Editing a nanobody against an archaeal translation initiation factor

The target is the S1-like domain of translation initiation factor 1A from Aeropyrum pernix: GEMPLPSEDEGTMLCIVQRVVGAGFLEVLCTDGEVYMARIPGKMRRRVWMREGDVVLFLPWGTADKKGEVVYRYL

The starting binder is a nanobody (VHH): EVQLVESGGGLVQAGGSLRLSCAASGFPVRLRDMDWYRQAPGKQRVVVASIDPGGSTEYSNSVKGRFTISRDNAKNTVYLQMNSLKPEDTAVYYCAADDEEGPPYSSYKYWGQGTQVTVSS

Backbone model:
Amino acid sequence: GEMPLPSEDEGTMLCIVQRVVGAGFLEVLCTDGEVYMARIPGKMRRRVWMREGDVVLFLPWGTADKKGEVVYRYL
Amino acid sequence: EVQLVESGGGLVQAGGSLRLSCAASGFPVRLRDMDWYRQAPGKQRVVVASIDPGGSTEYSNSVKGRFTISRDNAKNTVYLQMNSLKPEDTAVYYCAADDEEGPPYSSYKYWGQGTQVTVSS
Repeated sequence: GEMPLPSEDEGTMLCIVQRVVGAGFLEVLCTDGEVYMARIPGKMRRRVWMREGDVVLFLPWGTADKKGEVVYRYL
Repeated sequence: EVQLVESGGGLVQAGGSLRLSCAASGFPVRLRDMDWYRQAPGKQRVVVASIDPGGSTEYSNSVKGRFTISRDNAKNTVYLQMNSLKPEDTAVYYCAADDEEGPPYSSYKYWGQGTQVTVSS
């Protein structure tokens, strides 16, 4: 498998889905101990069922609103 | 080979308008999720607009009502119409296409080179 790993150079980290918020967003708890609002990209939104306890690779946007984007869902 | 080439950036006064173009080759734009991202100096790229194969659009709150994503399937080109520009919109704008050939649980993207938009007050 080509399972990606979190990377400080790319700014990604592992997070656990805490809640499915709706409108294409998840609430995720990440390895830095912080909670973020994670956008589900359109490809994944149509094809992948996200639920509490799923592990995702997350890219924070670095904005004060603590948002970012899911880039991978682990099986 | 997938390629995305952005154009249309430039210097504009606050309140002005620009139209960005993203010419795509190697795939039909009508068959993929297509996005516009922007990256301000020292910040990460963030999505500002998306269009899916069905034509449904999505916008970030910061640009909703001011920016419009569209596509011309015959020209295989995606556009970003940017109105009522603010200095806060200053960034490099990137066109992106989802990697539809990859697994559904992955959202890797193809990226263009970017086009600079600078909004002066």

Residues are numbered sequentially along each chain, not by an antibody scheme. The structures here are computed models, so every effect on binding is a prediction rather than a measurement.

The site on the target is strongly basic. A short helix carries Lys43, Arg45, Arg46 and Arg47, with Arg39 on a nearby strand. A strand running from Glu69 to Arg73 offers backbone hydrogen bonds, while Pro41, Trp61, Val71 and Tyr72 provide surfaces for packing.

The starting binder meets these charges with acids: Asp33 in CDR1 pairs with target Arg46, Glu58 in CDR2 with Arg39 and Arg45, and Glu100 in CDR3 with Arg46 and Arg47. The CDR3 backbone hydrogen-bonds to target Lys43, then runs alongside the strand at Val71 and Arg73. Framework residues Gln44, Val46 and Val47 rest against target Trp61. Each variant is made from, and compared with, the best design so far, called the parent.

1. The CDR3 edits p.Pro104Arg, p.Tyr105Leu and p.Ser107Thr are together predicted to impair binding. In the parent, Pro104 lies against target Arg47, Tyr105 against Tyr72 and Arg73, and Ser107 against Pro41, Met44 and Val71. The variant cannot be placed reliably, so its contacts are unknown. An arginine beside the basic helix may be repelled, and losing proline may loosen the loop. The starting design remains the parent.

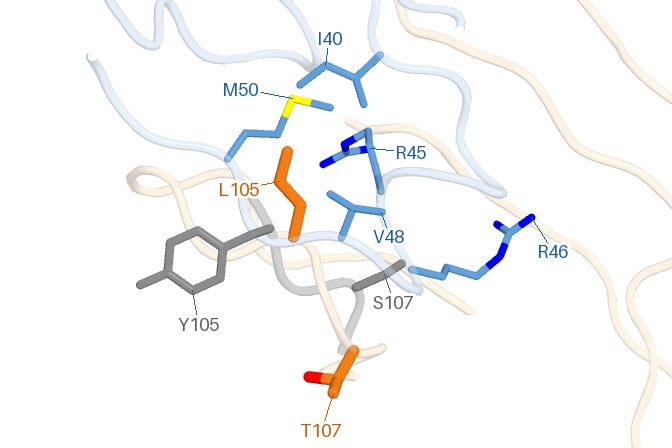
Edits p.Tyr105Leu and p.Ser107Thr with target Arg45, Arg46 and Val48, the parent overlaid on the new pose (old side chains gray, new ones orange, target residues blue). In every panel, a dashed line is a polar contact in that particular model; the text goes by what most predictions agree on, which may be fewer bonds.

2. With p.Asp99Glu, p.Tyr105Phe and p.Tyr108Met in CDR3, predicted binding is essentially unchanged. The parent's Asp99 reaches target Lys43 through its backbone, and Tyr108 only grazes target Pro4 and Tyr72, so neither side chain seems heavily committed. Phenylalanine keeps the aromatic ring at binder position 105, suggesting that the hydroxyl is dispensable, although the new pose is too uncertain to confirm this. The edits are not kept.

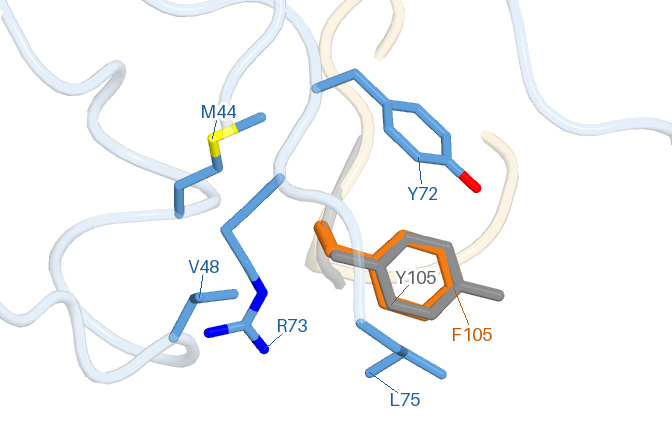
Edit p.Tyr105Phe with target Met44, Val48, Tyr72, Arg73 and Leu75.

3. A variant carrying p.Pro104Ser, p.Tyr105Gly and p.Tyr108Lys underperforms in silico. It gives up the proline that meets target Arg47 and the ring that meets Tyr72 and Arg73. No dependable pose emerges, but adjacent serine and glycine would plausibly leave CDR3 with less packing surface and more flexibility to lose on binding. The parent stays.

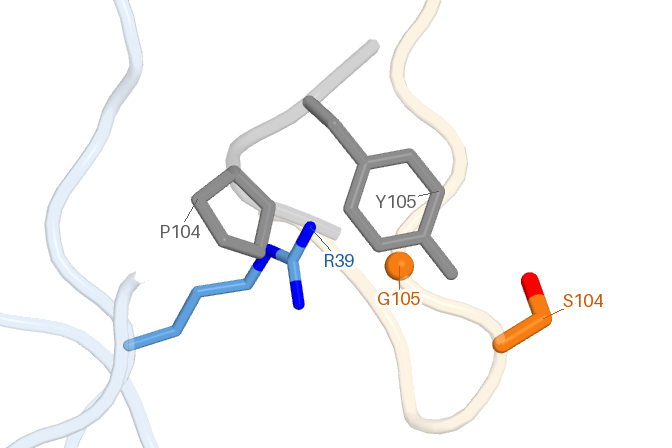
Edits p.Tyr105Gly and p.Pro104Ser with target Arg39, the parent overlaid on the new pose.

4. Combining p.Glu101Asp, p.Gly102Ala and p.Tyr108Lys in CDR3 is computed to be favorable. Binder residue 101 has no lasting contact before or after, Ala102 keeps glycine's backbone hydrogen bond to target Lys43, and Lys108 gives up tyrosine's glancing contacts. Elsewhere, binder Ser107 gains a hydrogen bond to the backbone of target Val71, Asp98 and Ser106 lose theirs to Lys43, and Glu100 loses its salt bridge to Arg46. These contacts do not explain the gain, though alanine may restrain the loop. This variant becomes the parent.

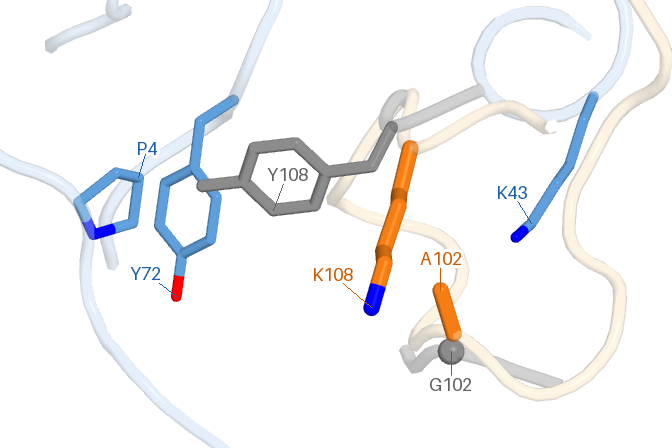
Edits p.Gly102Ala and p.Tyr108Lys with target Pro4, Lys43 and Tyr72.

5. After p.Asp98Glu, p.Ala102Thr and p.Ser106Val, the nanobody is predicted to bind more tightly. These CDR3 edits converge on target Lys43. Glu98, a methylene longer than aspartate, adds a salt bridge to it, and Thr102, with its hydroxyl, adds a hydrogen bond alongside the existing backbone bond. Val106 still rests on target Tyr72 and recovers the backbone bond to Lys43. Fuller coordination of the lysine probably outweighs the costs: binder Lys109 now lies near the like-charged target Arg39, and Ser107 loses its recently gained bond. All three edits are carried forward.

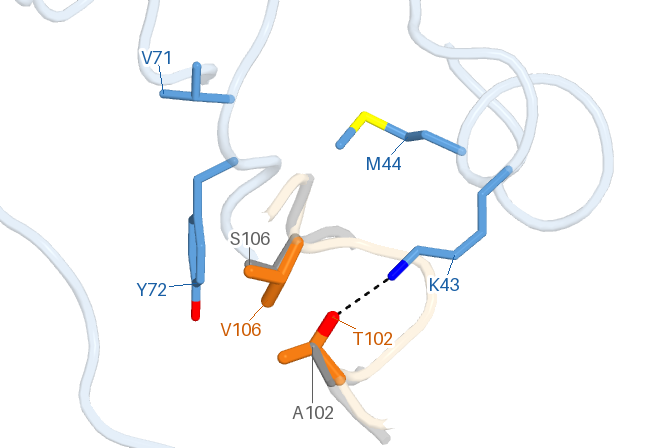
Edits p.Ser106Val and p.Ala102Thr with target Lys43, Met44, Val71 and Tyr72.

6. The set p.Glu98Asp, p.Glu100Gly and p.Ser107Thr is predicted to impair binding severely. It shortens the acid paired with target Lys43, removes the acid paired with Arg47, and adds a methyl group where the binder meets Pro41 and Val71. Weaker charge pairing and crowding are both plausible, but the modeled pose is too doubtful to distinguish them. Variant 5 remains the parent.

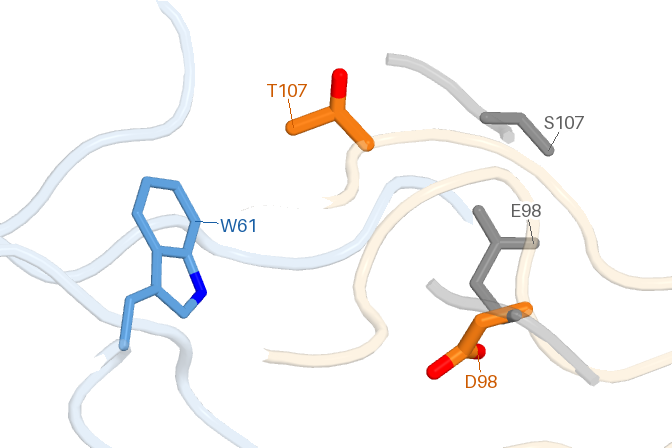
Edits p.Ser107Thr and p.Glu98Asp with target Trp61, the parent overlaid on the new pose.

7. Joining p.Asp35Asn in CDR1 with p.Tyr105Met and p.Ser107Val in CDR3 is computed to be strongly unfavorable. Asn35 loses aspartate's faint contact with target Arg39. Met105 and Val107 keep their backbone bonds to the target strand and extend their packing to Arg73 and Val70, respectively, but the binder shifts. Its Asp33 trades target Arg46 for Arg39, Tyr37 loses a hydrogen bond to Glu69, and Gln44 leaves Trp61 as Glu58 moves against it. Extra local packing seems to come at the expense of the wider fit, and the edits are dropped.

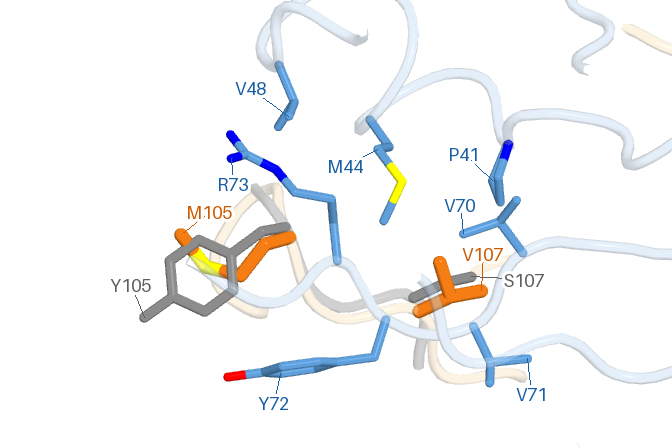
Edits p.Ser107Val and p.Tyr105Met with target Pro41, Val70, Val71, Tyr72 and Arg73.

8. With p.Asp33Leu in CDR1 and p.Asp52Gln and p.Pro53Trp in CDR2, the variant is predicted to bind far more weakly. The parent's Asp33 touches target Gly42, hydrogen-bonds to the Lys43 backbone and pairs with Arg46, which binder Asp52 and Pro53 merely brush. Leucine's side chain cannot supply those polar bonds. Removing acids and adding a bulky ring probably suits this basic patch poorly, though the new arrangement is unresolved. The parent is retained.

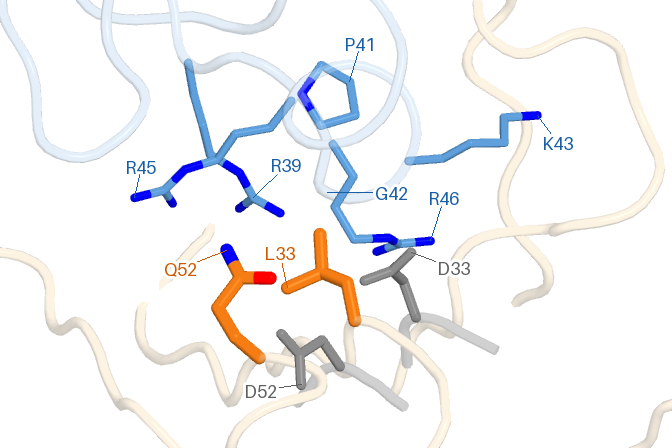
Edits p.Asp33Leu and p.Asp52Gln with target Arg39, Gly42, Lys43 and Arg46.

9. The CDR3 combination p.Asp99Asn, p.Tyr105Leu and p.Ser107Trp underperforms in silico by a wide margin. It removes a negative charge near target Lys43 and the ring against Tyr72, and puts the largest side chain where serine fits against Pro41 and Val71. Crowding is a reasonable guess, but there is no trustworthy pose to check it against. None of the edits is kept.

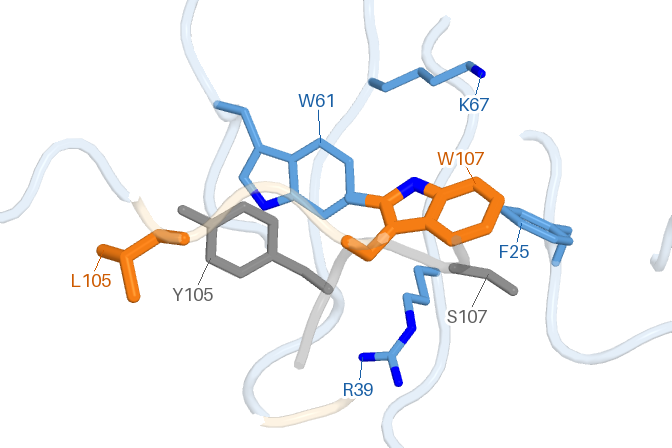
Edits p.Ser107Trp and p.Tyr105Leu with target Phe25, Arg39, Trp61 and Lys67, the parent overlaid on the new pose.

10. Together, p.Tyr105Leu, p.Val106Ser and p.Ser107Thr are predicted to impair binding greatly. In the parent, this stretch pairs backbone to backbone with target Val71 and Arg73, while Tyr105 and Val106 lean on Tyr72. The variant's contacts cannot be assigned. Backbone pairing depends on how the side chains fit, so even modest substitutions may unseat the segment when made side by side. The parent is unchanged.

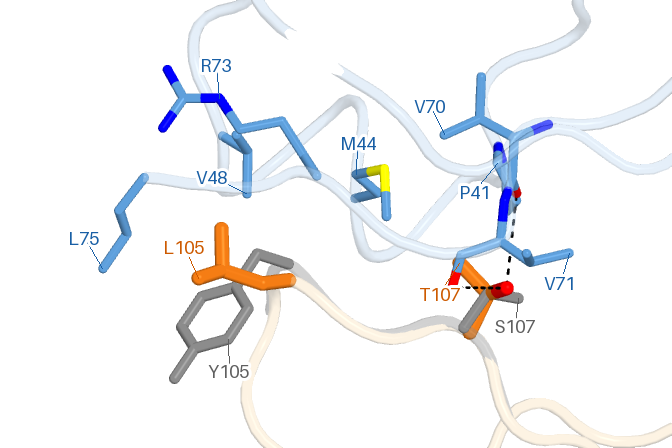
Edits p.Tyr105Leu and p.Ser107Thr with target Pro41, Met44, Val71 and Arg73.

11. Introducing p.Pro53Gln and p.Glu58Leu in CDR2 with p.Tyr105Gln in CDR3 is computed to be highly unfavorable. Gln53, like proline, only skims target Arg46, and Gln105 preserves the contact with Tyr72 and the backbone bond to Arg73. Leu58, however, exchanges salt bridges to target Arg39 and Arg45 for marginal contacts around Phe25 and Arg45. That loss is the likeliest cause, though it is not tested alone. New hydrogen bonds from binder Gln44 to the target backbone at Pro60 through Gly62 apparently cannot compensate, and the variant is set aside.

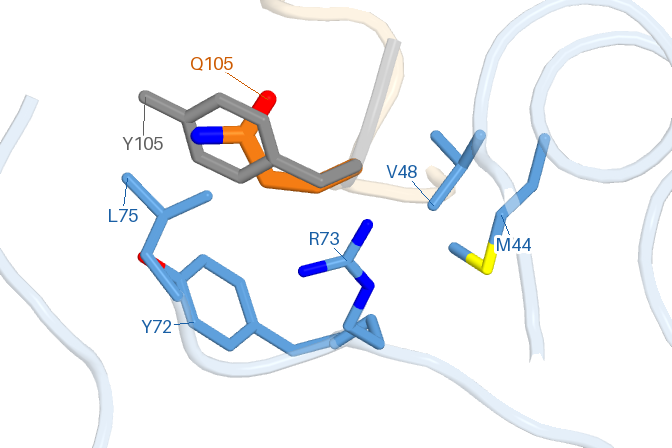
Edit p.Tyr105Gln with target Met44, Val48, Tyr72, Arg73 and Leu75.

12. A nanobody bearing p.Glu58Asp, p.Pro104Leu and p.Tyr105Leu is predicted to bind much more weakly. Aspartate keeps the CDR2 charge but may be too short to bridge target Arg39 and Arg45. The leucines replace the CDR3 rings that sit against target Arg47 and Tyr72, which could equally account for the loss. The placement is uncertain, so the cause stays open. Variant 5 continues as the parent.

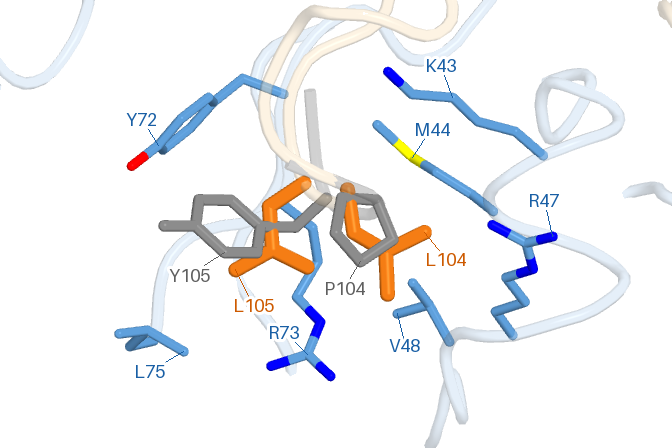
Edits p.Tyr105Leu and p.Pro104Leu with target Lys43, Arg47, Tyr72 and Arg73.

13. The edits p.Leu31Ser in CDR1 and p.Gly54Asp and p.Ser56Asn in CDR2 are predicted to improve binding slightly. None of these positions touches the target consistently, before or after, so direct contacts offer no explanation. The added negative charge might help at a distance from so basic a surface. This variant becomes the parent.

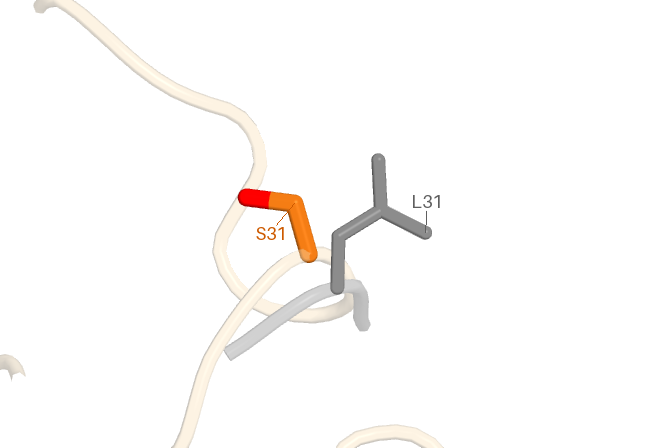
Edit p.Leu31Ser, with no target residue near enough to be drawn.

14. With p.Glu98Asp, p.Thr102Ala and p.Val106Ser, the variant underperforms in silico. These edits undo those of variant 5. Asp98 loses the salt bridge to target Lys43, Ala102 the side-chain hydrogen bond, and Ser106 the backbone bond. Binder Asp33 and Pro103 also lose hydrogen bonds to that residue. Binder Ser107 regains its extra bond to target Val71, and Gln44 picks up Leu59, but these gains seem insufficient. The reversal supports the value of the three residues as a group, and the parent stands.

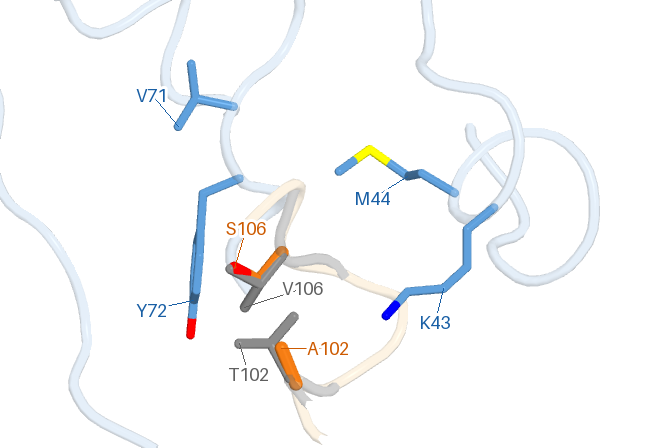
Edits p.Val106Ser and p.Thr102Ala with target Lys43, Met44, Val71 and Tyr72.

The best design overall is variant 13: EVQLVESGGGLVQAGGSLRLSCAASGFPVRSRDMDWYRQAPGKQRVVVASIDPDGNTEYSNSVKGRFTISRDNAKNTVYLQMNSLKPEDTAVYYCAAEDEDTPPYVSKKYWGQGTQVTVSS

Relative to the start, it carries p.Leu31Ser, p.Gly54Asp, p.Ser56Asn, p.Asp98Glu, p.Glu101Asp, p.Gly102Thr, p.Ser106Val and p.Tyr108Lys. It is predicted to bind far more tightly than the starting nanobody, with moderate confidence in the modeled interface.

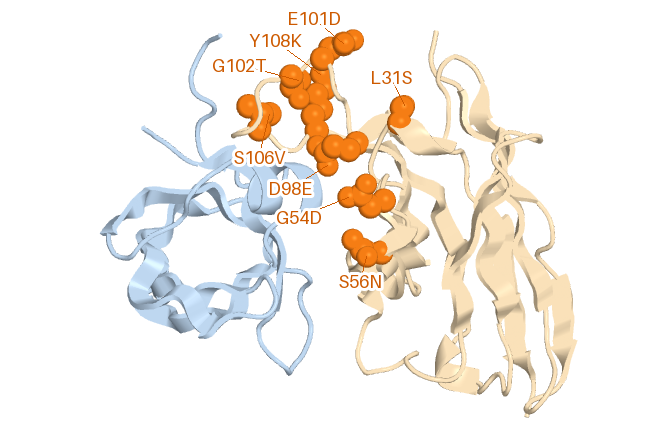
The whole final complex, with the target pale blue, the binder pale orange and side chains that differ from the start as orange spheres.

The predictions favor a binder that surrounds target Lys43 with polar partners. That means a long acid at binder position 98, a small hydroxyl-bearing residue at 102, and valine at 106, which offers its backbone to the lysine while packing against target Tyr72. They also favor keeping binder Asp33, Glu58 and Glu100 opposite the target's arginines, with the framework resting on Trp61. Further along CDR3, the preferred pattern is proline at 104, an aromatic ring at 105 and a small serine at 107.

They disfavor removing or shortening the acids that form salt bridges, replacing Pro104, putting a nonaromatic residue at 105, and putting a branched or bulky one at 107. Because every variant combines several edits, each single-position preference is an inference. The best-supported prediction is for Glu98, Thr102 and Val106 together, since modeled binding improves when they are introduced and weakens when they are removed.